Student: A histidine, side by side with another on a helix, lies amid the charged residues of this site. The target is a DUF7344 domain-containing protein from Natranaeroarchaeum, and the binder is a 93-residue minibinder.

The target sequence is: MTTNTPSDSATAPPEELFGAVASEPRQVALRAIAATEDRPIELEHLAERVAGELHVGGATMTEAERVRIALHHNHLPKLEESGLIRYDEDGKTVDVAGNGLDRRVLELIEPTGMAD

The starting binder is: SEEELKEAAKEFMKNALKQFKEKVKELPKNASDEFLKRIFDEIIDEAYDELFEGNGIDKDDEERVALLIDYIVEAYEKAKEEYKKIVKEFKNQ

Modelled complex:
Amino acid sequence: MTTNTPSDSATAPPEELFGAVASEPRQVALRAIAATEDRPIELEHLAERVAGELHVGGATMTEAERVRIALHHNHLPKLEESGLIRYDEDGKTVDVAGNGLDRRVLELIEPTGMAD
Amino acid sequence: SEEELKEAAKEFMKNALKQFKEKVKELPKNASDEFLKRIFDEIIDEAYDELFEGNGIDKDDEERVALLIDYIVEAYEKAKEEYKKIVKEFKNQ
Repeated sequence: MTTNTPSDSATAPPEELFGAVASEPRQVALRAIAATEDRPIELEHLAERVAGELHVGGATMTEAERVRIALHHNHLPKLEESGLIRYDEDGKTVDVAGNGLDRRVLELIEPTGMAD
Repeated sequence: SEEELKEAAKEFMKNALKQFKEKVKELPKNASDEFLKRIFDEIIDEAYDELFEGNGIDKDDEERVALLIDYIVEAYEKAKEEYKKIVKEFKNQ
């Protein structure tokens, strides 16, 4: 039997999944992680990508710092608790957790579907 | 208390700068600006959870977490000139 049981961290309960993707910064972060082939992803690089998505015309250094702080201390821990990613706090790197970014999750975070 | 959180973020940043000033005394004077910034960021990151615990903030209370992060960033913006001053004094000694 493969590990497809309810205890599989790659399949979050619906309540936790909705909480994790309810925040626009977290949705943007998940899309950036999904789009990045070179993993694990350094926090600084992820923060620059997320800040660039949140700010038309590009992000200032201060906006990237705000995103980095929010990712490190709030968003990435919440995404990890939901089983969507793995976050190495000491190494400041992000990876995908198992089946964390399955099709169901990717559809929820599409800009035309759930961003509104 | 939003005012209490704002003052806590200011005190947090003041303490981070104090720790940074002490830490840089241990470093070679040819340390790059990038390396010095990483040292400062590590000081902030290591103390961050204690700030939440010290102010009774549940990390699941996203509104209060976002508010405290906003105040920390605001305090950091005000502290940028003091940070730059510490770096320049360190490198000019």

How do they meet?

Tutor: All the structures and binding effects here come from computation, and none is measured. That histidine is target H73, and the binder's second helix lies against it. The following loop reaches target K78, while the third helix runs past target N74, A70, R66 and T62. Each mutant is built on the running best and compared with it, beginning with the starting design.

Student: What is the net effect on binding of E62Y with E77W?

Tutor: A predicted net loss. Binder E62 forms salt bridges with target R26 and K78, and binder E77 hydrogen-bonds to target T62. With aromatic rings replacing these acids, the binder has no reliable placement. Lost charge pairing or added bulk could be responsible, at either position.

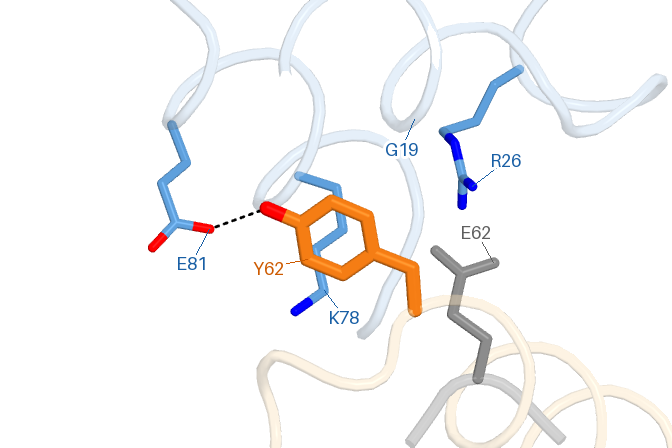
Binder E62Y is shown with the old side chain gray, the new one orange, and target G19, R26, K78 and E81 blue. In every panel, a dashed line is a polar contact in that particular model; some don't hold up in repeat predictions, and the text doesn't count them.

Student: What happens when the binder carries K37L and I69Y?

Tutor: Predicted binding deteriorates. Binder K37 pairs with target E65, and binder I69 rests against the target's own I69 and A70. Leucine cannot keep the salt bridge, and tyrosine may be too large, but the mutant's docking is too uncertain to show either effect.

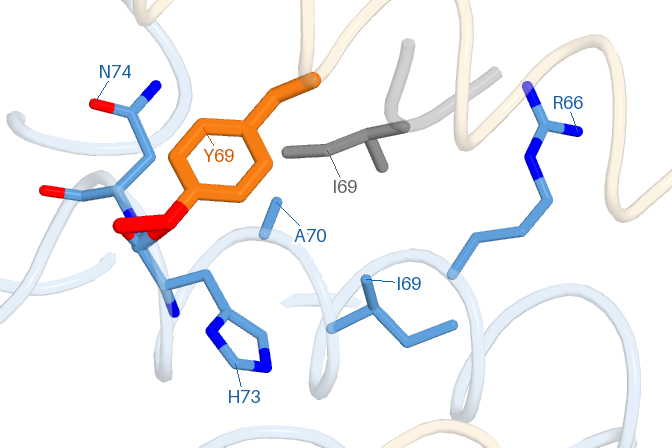
Binder I69Y is shown with target R66, I69, A70, H73 and N74.

Student: How would you characterise D45M?

Tutor: Unfavourable: binding is expected to suffer. Binder D45 makes salt bridges with target R68 and K92, lies against H72 and H73, and hydrogen-bonds to H73. With methionine, no dependable complex emerges. This lone change suggests that a short acid suits the basic, polar patch.

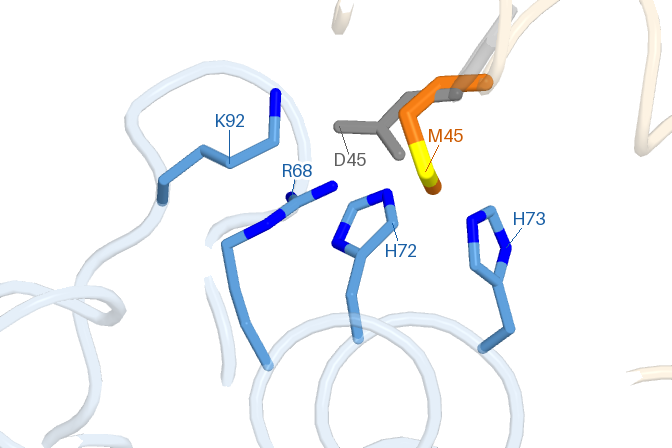
Binder D45M is laid onto the earlier pose beside target R68, H72, H73 and K92.

Student: What is the net result of V65L with E77Q?

Tutor: A loss in computed binding. Binder V65 touches target N74, and binder E77 meets target T62. Leucine adds bulk and glutamine removes a charge, but the new arrangement is unresolved, so neither can be singled out.

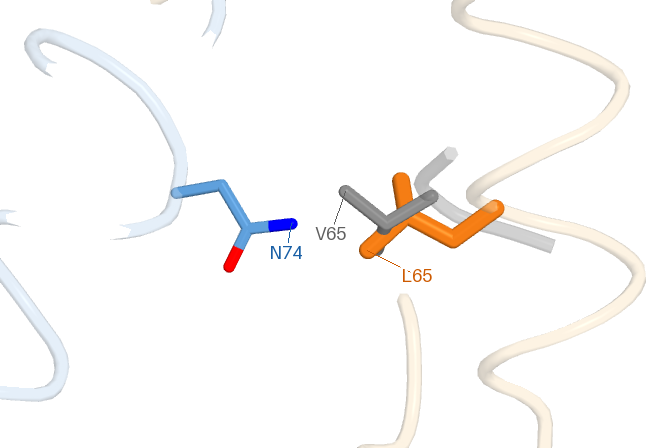
Binder V65L is superimposed on the earlier pose near target N74.

Student: What becomes of binding with D70G and E77Q?

Tutor: It is predicted to weaken, and the binder finds no convincing position. Glycine removes the salt bridge from binder D70 to target R66 and may loosen the third helix. The change at binder E77, opposite target T62, could also contribute.

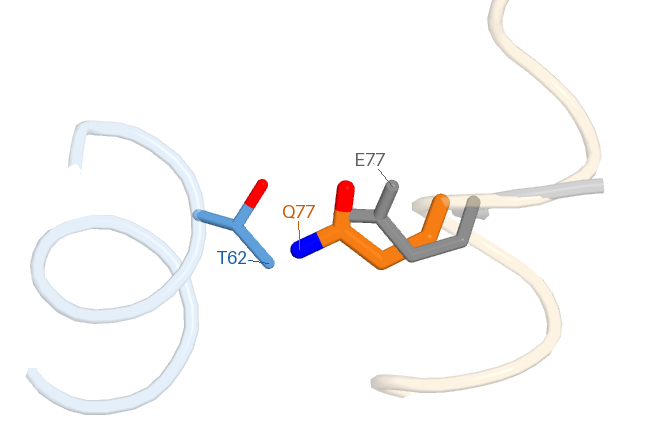
Binder E77Q is placed on the earlier pose next to target T62.

Student: How would you describe the effect of D45S with E62W?

Tutor: Unfavourable in the prediction. The binder gives up the acid that pairs with target R68 and K92, along with the one that pairs with R26 and K78. No trustworthy pose remains, plausibly because these positive residues lose their partners.

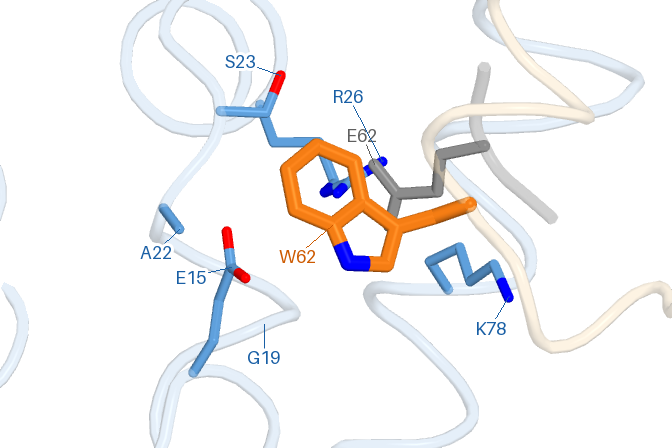
Binder E62W appears among target residues including A22, S23, R26 and K78.

Student: On balance, what does V65A do?

Tutor: It lowers modelled binding. Alanine has less surface than valine to offer target N74, and the docking becomes uncertain. The leucine mutant also fares worse, so valine's size may suit this spot, although leucine comes with another mutation.

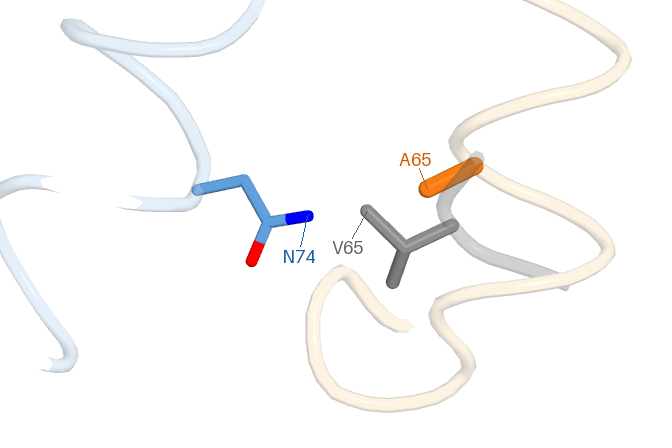
Binder V65A is drawn beside target N74.

Student: What happens with D60Y and D70T?

Tutor: Binding is expected to deteriorate, so the starting design is still the running best. Binder D60, in the loop, pairs with target K78, and binder D70 with target R66. Neutral replacements cannot keep those salt bridges, which may be why the mutant cannot be placed reliably.

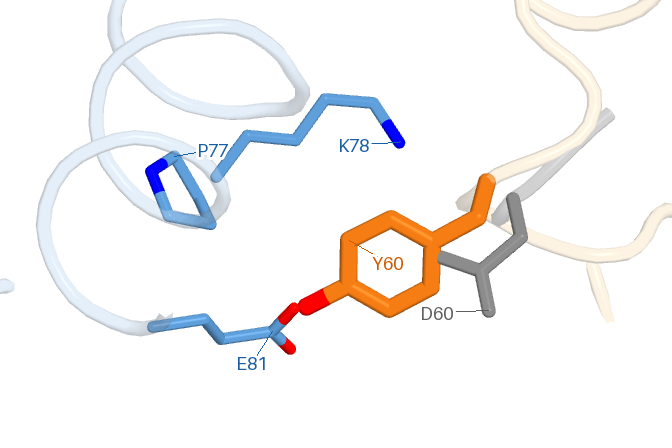
Binder D60Y is overlaid on the earlier pose with target P77, K78 and E81.

Student: How would you characterise A66N with K80F?

Tutor: Favourable: predicted binding improves, and this becomes the running best. In the third helix, binder K80 hydrogen-bonds to target T62, whereas F80 leans on target M61, a natural nonpolar partner for a ring. Binder A66 only grazes target R66, and N66 only grazes R66 and N74. Elsewhere, binder Y48 moves from target H73 to E65 and I69, and binder D45 loses its hydrogen bond to target H73. The new methionine contact is a plausible cause, but the mutations are not tested separately.

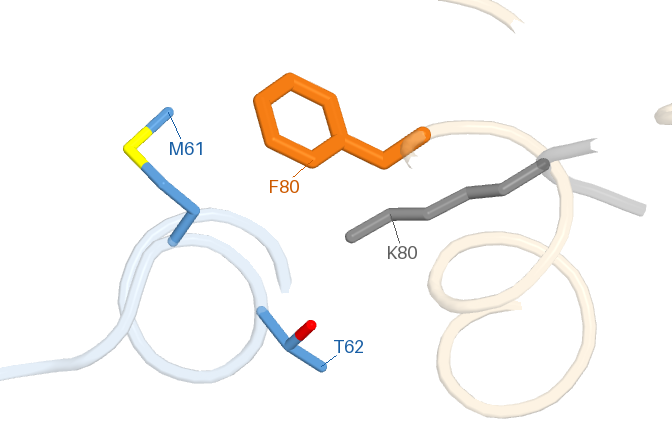
Binder K80F is shown with target M61 and T62.

Student: What is the net effect of adding K59H?

Tutor: A predicted net gain, and it is carried forward. In the loop, binder K59 has a salt bridge to target E81 and a backbone hydrogen bond to K78. H59 instead nestles against target P77, K78 and E81, hydrogen-bonds to E81 and makes a backbone hydrogen bond with N74. A compact polar ring seems useful because it can pack and hydrogen-bond at once.

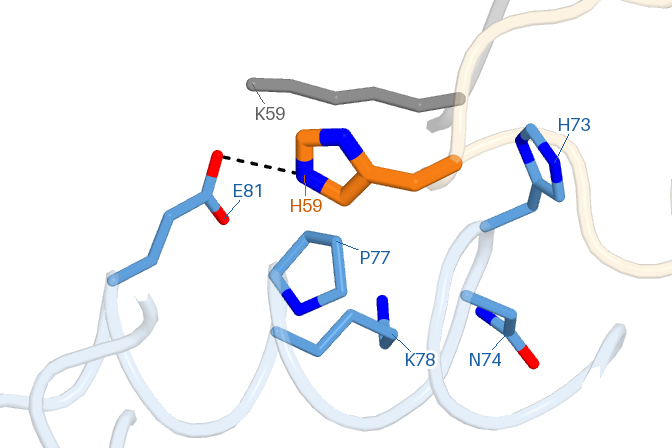
Binder K59H appears with target H73, N74, P77, K78 and E81.

Student: What happens when the binder carries I69V?

Tutor: Predicted binding deteriorates sharply. In the running best, binder I69 spans target R66, I69 and A70, while valine reaches only target I69. Removing a single carbon apparently leaves this patch underfilled.

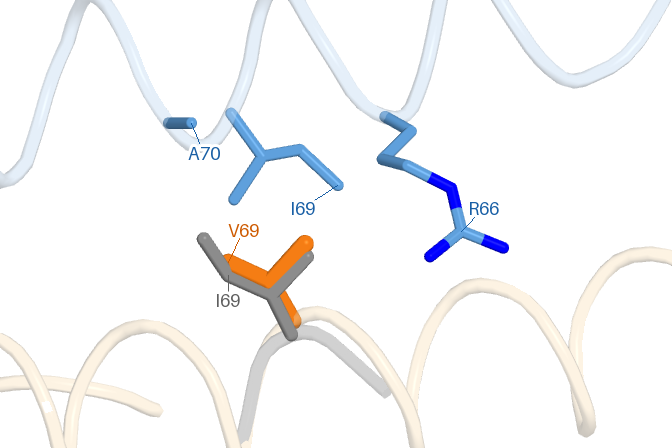
Binder I69V is drawn with target R66, I69 and A70.

Student: How would you judge H59M?

Tutor: Strongly unfavourable for computed binding. Methionine gives up histidine's fit against target P77, K78 and E81 and its hydrogen bonds with E81 and N74, making just a backbone hydrogen bond with K78. Further off, binder Y48 trades target E65 for H73, and binder F52 leaves target I69. Lysine and histidine both offer target E81 a polar partner, which methionine's lack of one may help explain the drop.

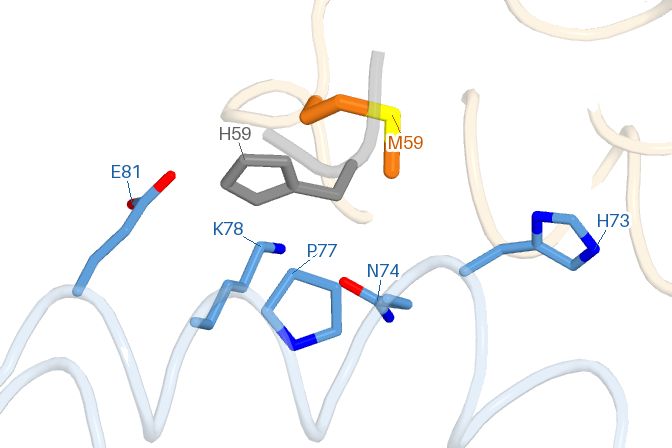
Binder H59M is shown beside target H73, N74, P77, K78 and E81.

Student: What is the net result of F52M?

Tutor: Essentially no predicted effect, so F52 stays. This second-helix ring touches target I69 and H73, while methionine has no lasting contact. The binder shifts: its Y48 leaves target E65 and I69, and its K37 and R38 form salt bridges with target E65 and E42, respectively. These gains may offset the lost packing.

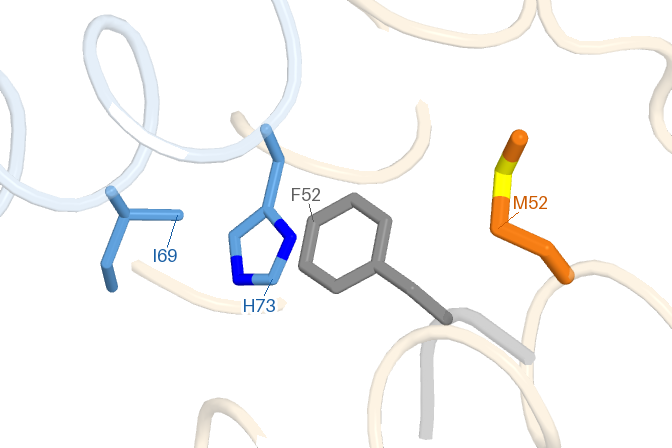
Binder F52M appears with target I69 and H73.

Student: What becomes of binding with D41S and E42D?

Tutor: It is predicted to improve, and both mutations join the running best. In the second helix, binder D41 sits near the like charge of target E44, whereas S41 hydrogen-bonds to target E65 and R68 and rests on R68. Binder E42 has no steady partner, but D42 forms a salt bridge with target K92. Binder K37 also pairs with target E65, and binder D45 regains its hydrogen bond to target H73, though binder Y48 leaves target E65. Less repulsion and new pairing could each help, and their shares are unknown.

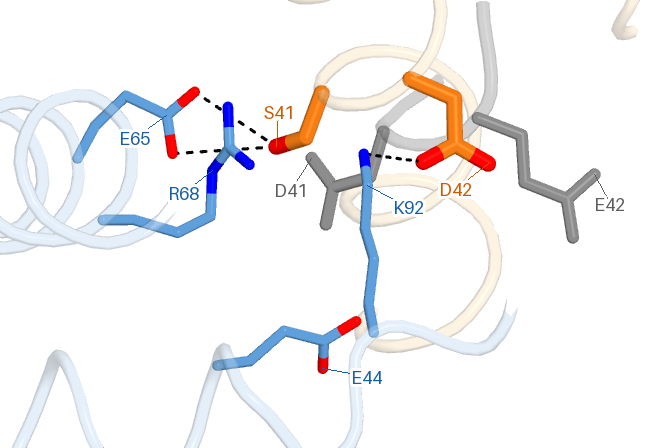
Binder D41S and E42D are shown with target E44, E65, R68 and K92.

Student: How would you characterise D42E with I69L?

Tutor: Very unfavourable: modelled binding suffers greatly. Restoring glutamate at binder position 42 loses the salt bridge to target K92. Binder I69 here touches target A70, and leucine reaches target R66 and I69 as well, so wider contact does not guarantee a better design. Despite some new contacts elsewhere, binder S41 loses its hydrogen bond to target E65, and binder D45 its packing against target H73. Either mutation could be responsible.

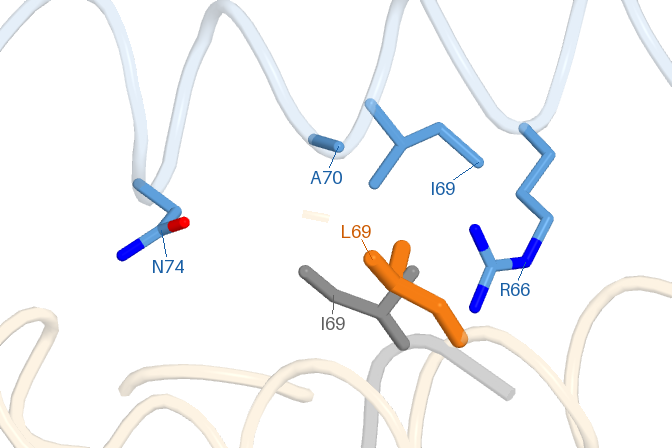
Binder I69L is drawn with target R66, I69, A70 and N74.

Student: What is the net effect of D45M with E62D?

Tutor: A large predicted loss, with no credible docking. In the running best, binder D45 engages target R68, H72, H73 and K92, while binder E62 engages target R26, N74 and K78. D45M is the natural suspect, since it harms the starting design on its own.

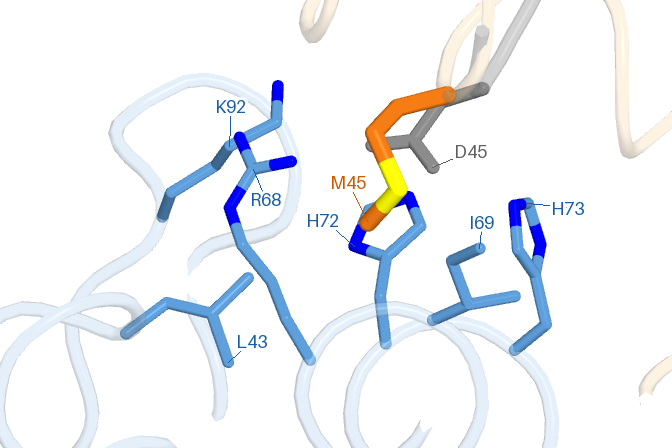
Binder D45M appears among target residues including R68, H72, H73 and K92.

Student: What happens with E62D alone?

Tutor: Binding is expected to stay about level, so E62 is kept. Glutamate forms a salt bridge with target R26, hydrogen-bonds to N74 and lies against N74 and K78. The shorter aspartate pairs with target K78 instead, and binder H59 loses a backbone hydrogen bond to that lysine. Either acid seems to serve, which points to D45M as the main cause of the double mutant's loss.

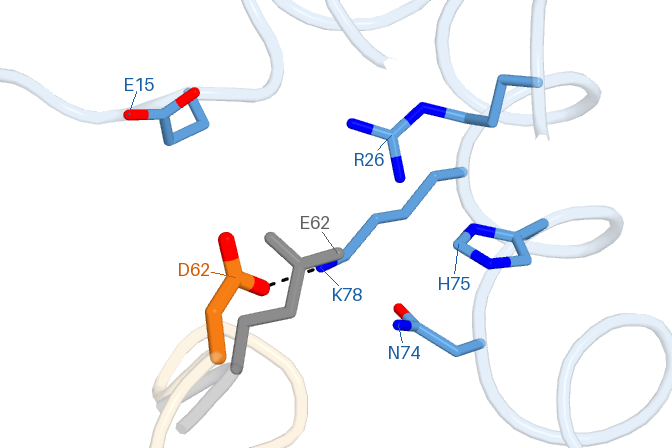
Binder E62D is shown with target E15, R26, N74, H75 and K78.

Student: Which design is best overall?

Tutor: The one carrying D41S, E42D, K59H, A66N and K80F. It is predicted to bind far better than the start, with a confidently modelled interface.

Its sequence is: SEEELKEAAKEFMKNALKQFKEKVKELPKNASDEFLKRIFSDIIDEAYDELFEGNGIDHDDEERVNLLIDYIVEAYEKAFEEYKKIVKEFKNQ

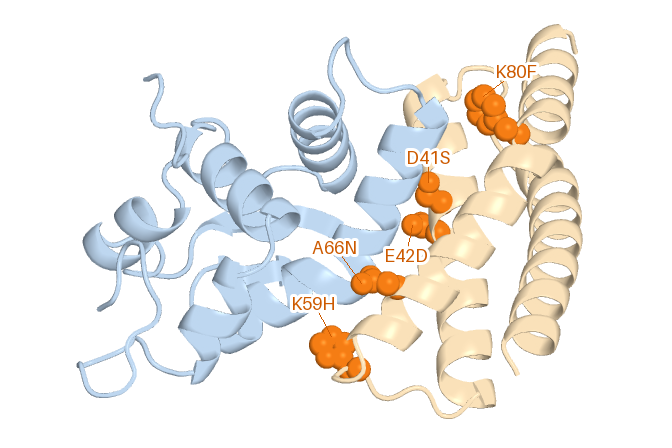
The final complex shows the target in pale blue and the binder in pale orange, with side chains that differ from the start as orange spheres.

Student: What does this target want from a binder?

Tutor: The predictions favour acids facing its basic residues: aspartate at binder position 45 for target R68, K92 and the histidine pair, and either acid at binder position 62 for target R26 or K78. As a pair, they also favour a small neutral hydrogen-bonding residue at binder position 41, where target acids lie close, and aspartate at 42.

For packing, they favour histidine at binder position 59 near target P77, valine at binder 65 against target N74, and isoleucine at binder 69 over target A70. Phenylalanine at binder 80, beside target M61, is favoured in company with A66N. They argue against methionine at binder 45 or 59 and against shrinking 65 or 69. Less certainly, because those mutations come in pairs, they also discourage replacing the binder's acids at 60, 62, 70 and 77 with neutral residues.